# Nanobody mutations at the interface with a conjugative transposon protein

The target was a conjugative transposon protein from Bacillota, or possibly one domain of it.

Target sequence: MELKYVVPNMEKTFGNLEYAGEGNIEQRRVNGRNTILSRSYNLYSDIQRADDIIVILPVEAGEKHFEVEKRVKLINSRITAEGYKIGNRGFTNYILHADDMIEA

Its binding site combined strands bearing tyrosine and isoleucine side chains with loops containing several acidic residues.

Starting nanobody: QVQLVETGGGLVQPGGSLRLSCTASGFTFKNHMMHWVRQAPGKGLEWLSGIRPKGKRIFYADSVKGRFTISRDNAKNTLYLQMNSLQPDDTAVYFCAKKVHGSYYPGDFYWGQGTQVTVSS

In silico complex, binder last:
Amino acid sequence: MELKYVVPNMEKTFGNLEYAGEGNIEQRRVNGRNTILSRSYNLYSDIQRADDIIVILPVEAGEKHFEVEKRVKLINSRITAEGYKIGNRGFTNYILHADDMIEA
Amino acid sequence: QVQLVETGGGLVQPGGSLRLSCTASGFTFKNHMMHWVRQAPGKGLEWLSGIRPKGKRIFYADSVKGRFTISRDNAKNTLYLQMNSLQPDDTAVYFCAKKVHGSYYPGDFYWGQGTQVTVSS
Repeated sequence: MELKYVVPNMEKTFGNLEYAGEGNIEQRRVNGRNTILSRSYNLYSDIQRADDIIVILPVEAGEKHFEVEKRVKLINSRITAEGYKIGNRGFTNYILHADDMIEA
Repeated sequence: QVQLVETGGGLVQPGGSLRLSCTASGFTFKNHMMHWVRQAPGKGLEWLSGIRPKGKRIFYADSVKGRFTISRDNAKNTLYLQMNSLQPDDTAVYFCAKKVHGSYYPGDFYWGQGTQVTVSS
């Protein structure tokens, strides 16, 4: 069985989320112009305390500007899995996506 | 370039105290969560504590809760760890750490050179 994504219980997985800053912008050149495909943002979680959480938003969500540590919530969150290798060992990244991010 | 420099380690007797400092440069210190981790001889990295950018939210591993106190001075770009009631199994190299933004890879942090703490009679 292969899964396209899972919908997490956000409260149990991440608890409260706070804005932690801008992340990467994914772009592609189309007809000689850069087209933004998605934007990522860093978040702090009350439960995942030892690490930053990265969320990917679609371009339709717009550019997000919050003060650091502003409490936020995600709209329609889902997690995908992506495989990668380091040497001969296989590993899995878990990637958080949402349709939008707004003040909580 | 992100640079983290730990100081304040040394030799201390069991039950003693040390204060570690970490001076940060190459990024906007006040906007980033900071962490302390340690590595005992022959062991992996152990996360000890984290502090949010404004210093209002603080987290500790159970192994150090009640004995260690993390703090930060954003005006001086400095992170601190006050260590009390030290025991021999606290012997380790202590690092301050900052997460690499945009990395999903576990353990993808910037580290300092570390400072040795030795707890021995």

All structures and outcomes were computed rather than measured, with changes in binding inferred from how a structure prediction model rated each interface. Numbering runs sequentially along each chain and follows no antibody scheme. Each mutant was built on and compared with the reference, the best design up to that point.

## Arginine in place of Tyr105

Tyr105, in the nanobody's CDR3, rested against target Tyr84. With arginine here, the mutant scored about level with the reference and was not retained. Arg105 lay against target Tyr84 and Ile86, while binder Arg57 gained a salt bridge to target Glu18. Arginine's long side chain may have substituted for the ring's surface.

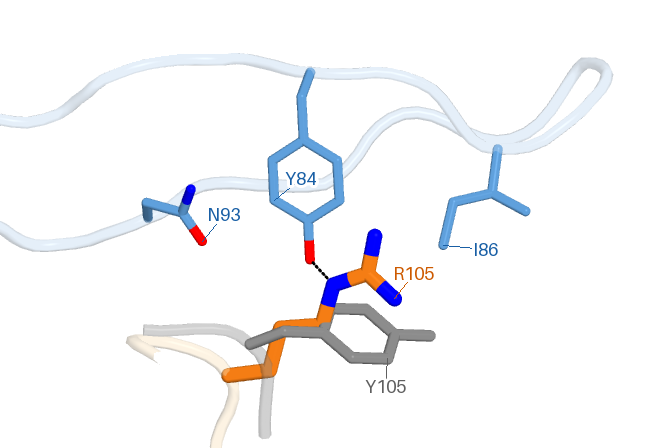
Arginine (orange) in place of Tyr105 (gray), with target Tyr84, Ile86 and Asn93 in blue. The close-ups each come from a single predicted structure, whose polar contacts are dashed; some don't hold up in repeat predictions, and the text doesn't count them.

## Arginine in place of Lys99

Lys99 of CDR3 contacted target Asp51 and Asp52, forming a salt bridge with the former. Arginine was predicted to be tolerated without benefit, so lysine stayed. Those contacts persisted, suggesting that either positive side chain could serve. Binder Trp47 also reached target Arg49, and binder Arg57 paired with target Glu18.

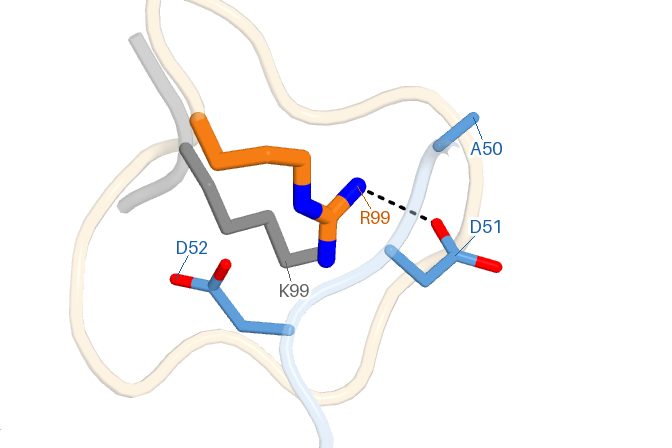
Arginine in place of Lys99, beside target Ala50, Asp51 and Asp52.

## Lysine in place of Arg52

Arg52 of CDR2 formed salt bridges with target Glu18 and Asp46, lay against Tyr44 and hydrogen-bonded to the Ser45 backbone. The lysine mutant was expected to be a weaker binder and was set aside. It could not be placed reliably on the target. Lysine preserved the charge, but probably could not engage as many partners as arginine's branched guanidinium group.

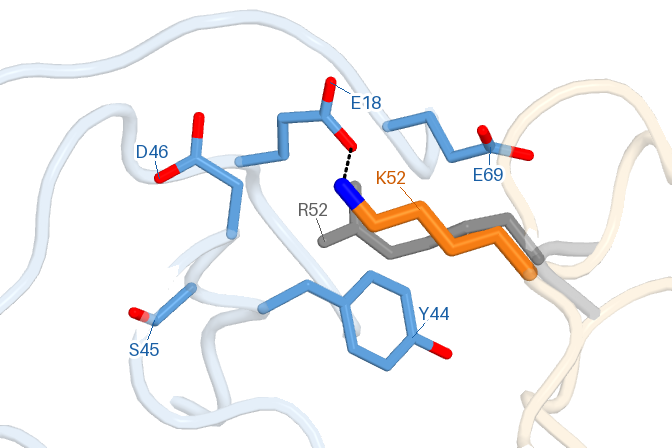
Lysine in place of Arg52, with target Glu18, Tyr44, Ser45 and Asp46.

## Tyrosine in place of Arg52

The same arginine, which linked target Glu18 and Asp46, was exchanged for a neutral aromatic residue. This mutant scored far below the reference and was discarded. Its binding geometry was uncertain, but a hydroxyl group would be an unlikely substitute for the salt bridges.

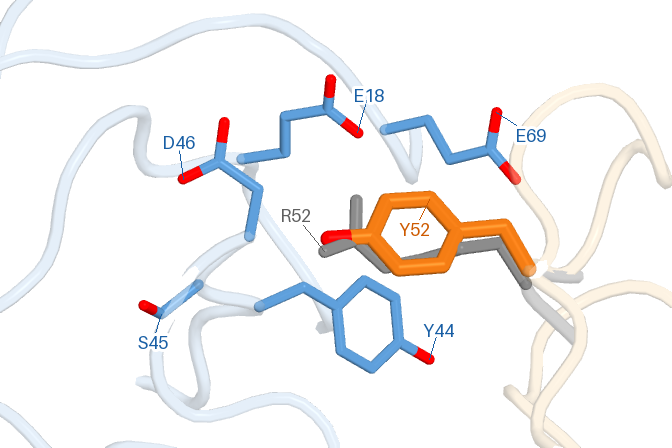
Tyrosine in place of Arg52, with target Glu18, Tyr44 and Asp46.

## Serine in place of Pro53

Pro53 of CDR2 sat against target Tyr44, Val68 and Glu69. Serine was predicted to be damaging, and proline was kept. No dependable arrangement of the complex emerged. The proline ring may have supplied both nonpolar contact and a restraint on the loop carrying Arg52.

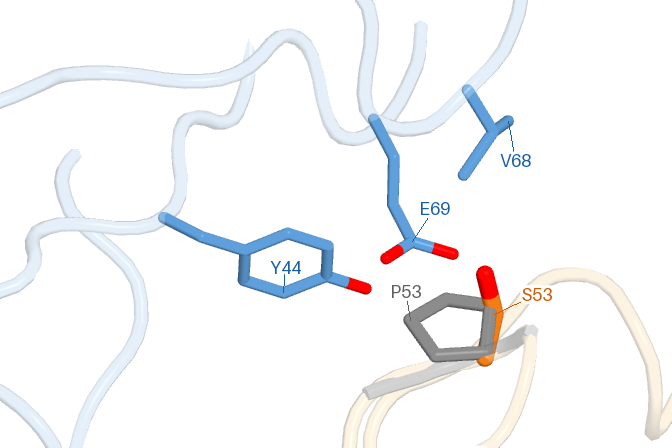
Serine in place of Pro53, superimposed on the reference pose near target Tyr44, Val68 and Glu69.

## Tyrosine in place of Phe59

Phe59 of CDR2 leaned on target Arg49. Tyrosine left the modelled interface about as favorable as before, and the reference stood. Tyr59 kept that contact and hydrogen-bonded to target Asp46, while binder Arg57 met target Glu18 in a salt bridge. The new bonds may only have repaid the cost of removing water from polar groups.

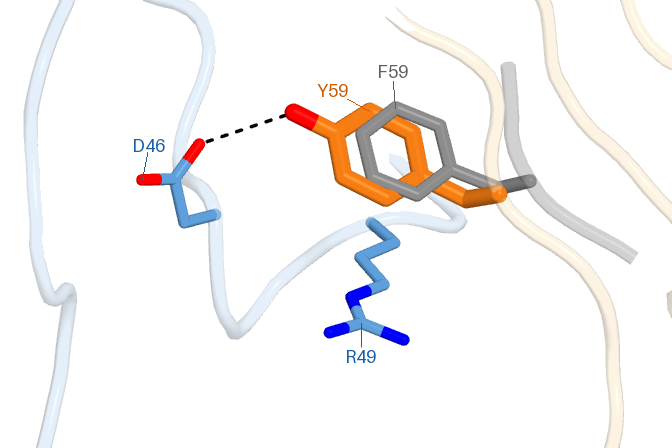
Tyrosine in place of Phe59, beside target Asp46 and Arg49.

## Methionine in place of Arg52

Methionine put a long, uncharged side chain where Arg52 had contacted target Tyr44, Glu18 and Asp46. The modelled interface deteriorated sharply, and the mutation was dropped. Although its contacts could not be assigned with confidence, the result suggested that length and flexibility did not compensate for lost charge and hydrogen bonding.

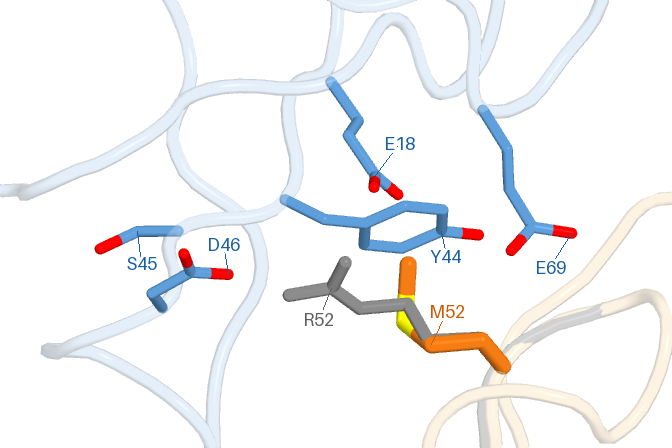
Methionine in place of Arg52, overlaid on the reference pose with target Glu18, Tyr44 and Asp46.

## Tryptophan in place of His32

His32 of CDR1 only grazed target Tyr44. The tryptophan mutant scored below the reference and was not pursued. Its position on the target was unresolved, so contacts offered no explanation, though the larger ring might have disturbed the loop.

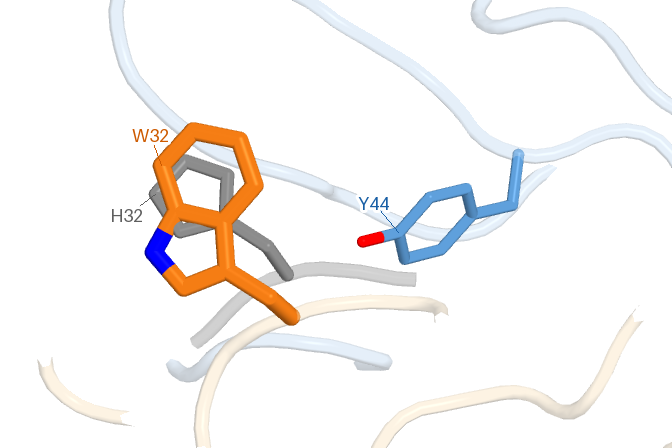
Tryptophan in place of His32, with target Tyr44.

## Aspartate in place of Gly102

Gly102 of CDR3 made marginal contact with target Asn24, Asn42 and Ile54. Aspartate was predicted to be tolerated, with no gain to carry forward. It touched target Gly23 and Asn24 and hydrogen-bonded to Asn42 and the Asn24 backbone, and binder Arg57 again paired with target Glu18. Bringing a negative charge toward an acidic site may have offset these additions.

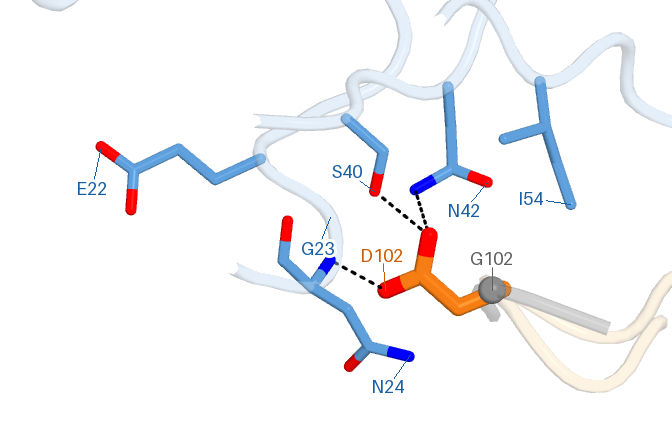
Aspartate in place of Gly102, near target Gly23, Asn24, Asn42 and Ile54.

## Valine in place of Tyr105

Valine shortened the CDR3 side chain that rested on target Tyr84. The mutant was expected to bind about as well as the reference, which remained in place. Val105 only brushed Tyr84, and binder Lys99 lost its close packing with target Asp51. The aromatic contact therefore seemed dispensable.

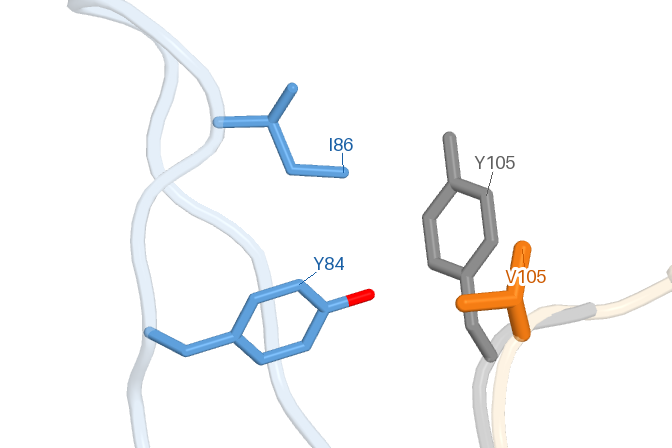
Valine in place of Tyr105, with target Tyr84 and Ile86.

## Isoleucine in place of Arg52

Isoleucine introduced a branched hydrocarbon where Arg52 had bonded to target Glu18, Asp46 and the Ser45 backbone. It was predicted to be severely damaging and was rejected. The model settled on no trustworthy binding mode, plausibly because isoleucine could supply none of those polar interactions.

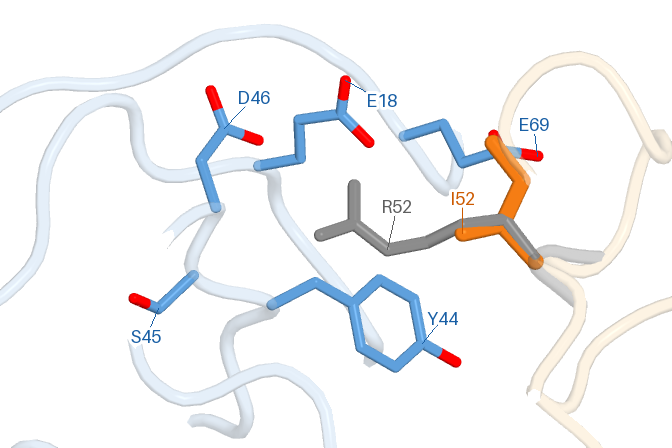
Isoleucine in place of Arg52, laid onto the reference pose beside target Glu18, Ser45 and Asp46.

## Leucine in place of Arg52

Leucine, which branches farther from the backbone, replaced the arginine lying against target Tyr44 and its acidic neighbors. This mutant was expected to be a much weaker binder, so arginine remained. Its placement was doubtful, but the resemblance to the isoleucine outcome pointed to lost polar chemistry more than to branch position.

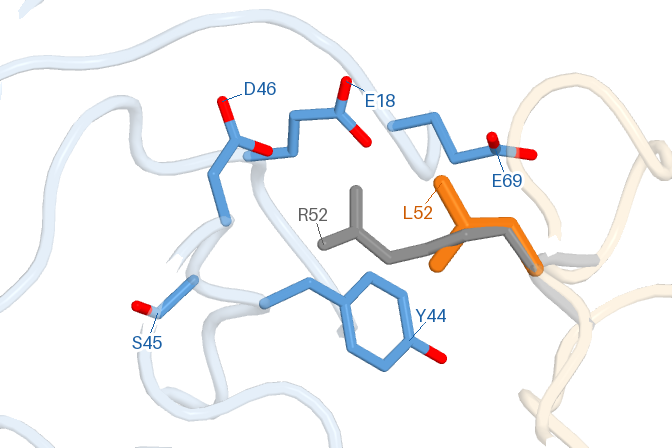
Leucine in place of Arg52, superimposed on the reference pose with target Glu18, Tyr44 and Asp46.

## Valine in place of Arg52

A compact valine was substituted for the arginine that reached target Glu18 and Asp46. The mutant scored far below the reference and was abandoned. No reliable complex was obtained; valine presumably lacked both the reach and the charge to engage these carboxylates.

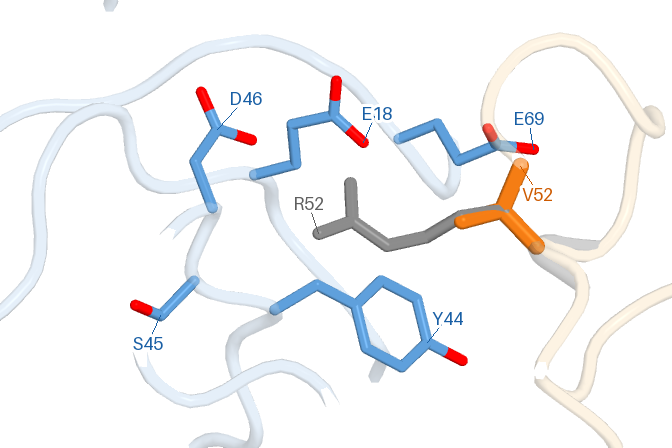
Valine in place of Arg52, overlaid on the reference pose near target Glu18, Tyr44 and Asp46.

## Arginine in place of His101

His101 of CDR3 contacted target Asn42. With arginine, the modelled interface improved, and this mutant became the reference. Arg101 lay against target Ala20 and Asn42, hydrogen-bonded to Tyr44 and the Ala20 backbone, and formed a salt bridge with Asp52. Its length and positive charge probably recruited partners unavailable to histidine. Binder Arg57 also paired with target Glu18, but that bridge had appeared in neutral mutants and was a less likely cause.

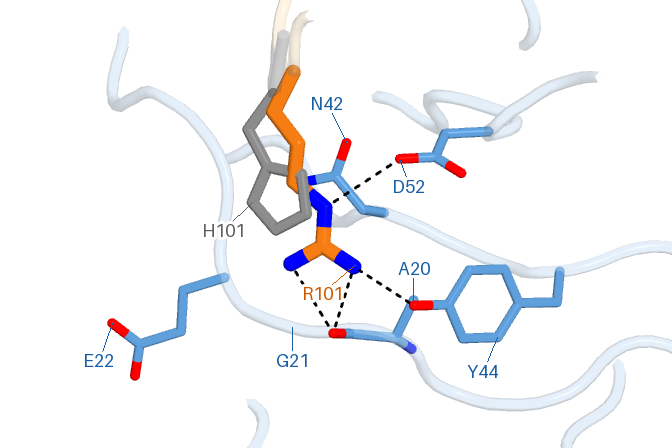
Arginine in place of His101, among target Ala20, Asn42, Tyr44 and Asp52.

## Arginine in place of Tyr105, alongside Arg101

Tyr105, still resting on target Tyr84, was changed to arginine in the design carrying Arg101. The mutation was now predicted to be advantageous, and the double mutant became the reference. Arg105 only skimmed target Tyr84 and Ile86, so direct contacts did not explain the gain. Since the same mutation had earlier been neutral, its effect apparently depended on the rest of CDR3.

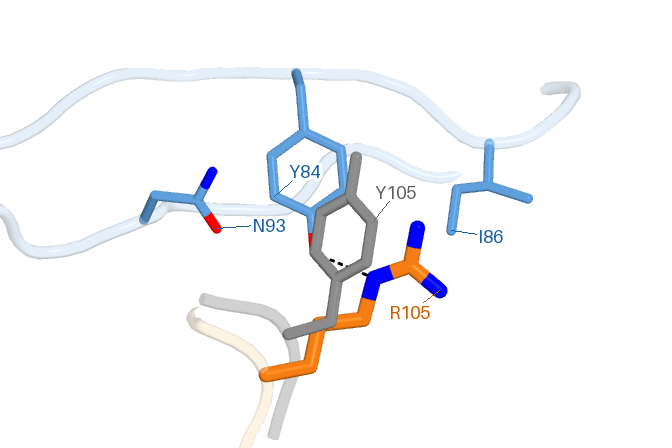
Arginine in place of Tyr105, near target Tyr84, Ile86 and Asn93.

## Proline in place of Tyr104

Tyr104 of CDR3 covered target Ile54, Asn93 and Ile95. The modelled interface deteriorated with proline, and tyrosine was retained. Pro104 kept only the Asn93 contact. Uncovering the hydrophobic isoleucines was the likely cost, although proline may also have constrained the loop unfavorably.

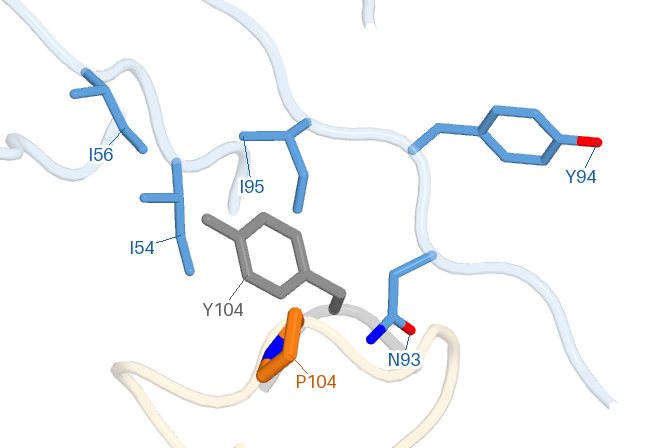
Proline in place of Tyr104, with target Ile54, Asn93 and Ile95.

## Tyrosine in place of Phe109

Phe109 of CDR3 made only glancing contact with target Ala50. The tyrosine mutant was expected to be a stronger binder and became the reference. Tyr109 hydrogen-bonded to the Ala50 backbone, suggesting that the ring already held a suitable position for an added hydroxyl to reach this target loop.

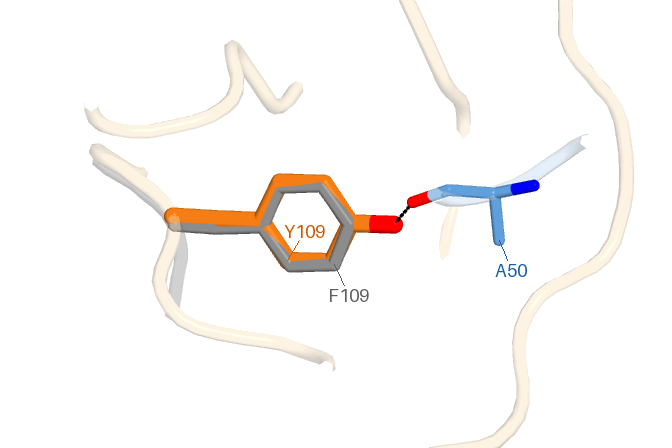
Tyrosine in place of Phe109, beside target Ala50.

## The resulting design and the preferences of the site

The best design carried arginine in place of His101, arginine in place of Tyr105 and tyrosine in place of Phe109. It scored far above the starting nanobody, and its interface was predicted with moderate confidence.

Final sequence: QVQLVETGGGLVQPGGSLRLSCTASGFTFKNHMMHWVRQAPGKGLEWLSGIRPKGKRIFYADSVKGRFTISRDNAKNTLYLQMNSLQPDDTAVYFCAKKVRGSYRPGDYYWGQGTQVTVSS

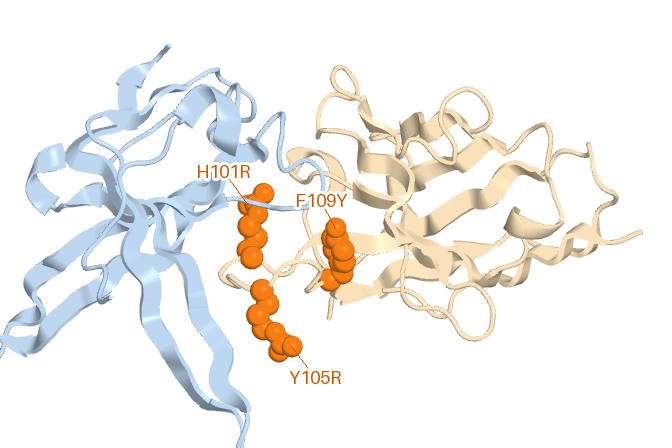
The final complex, with the target in pale blue, the nanobody in pale orange and the mutated side chains as orange spheres.

The predictions favored positive side chains positioned to meet the target's carboxylates. Binder position 52 called for arginine, bridging target Glu18 and Asp46, and even lysine fell short. Arginine was also preferred at position 101, facing target Asp52 and Tyr44, whereas either lysine or arginine served at position 99 against target Asp51. Binder Lys54 and Arg57 made further salt bridges, but were not varied.

Around these charges, the predictions favored proline at binder position 53, tyrosine at 104 over the target's isoleucines, and tyrosine at 109 for its bond to the target backbone. Position 105 was permissive, with arginine advantageous only once Arg101 was present, and extra hydrogen bonds from positions 59 and 102 brought no evident benefit. The predictions argued against tryptophan at 32, serine at 53, proline at 104 and, above all, an uncharged residue in place of Arg52.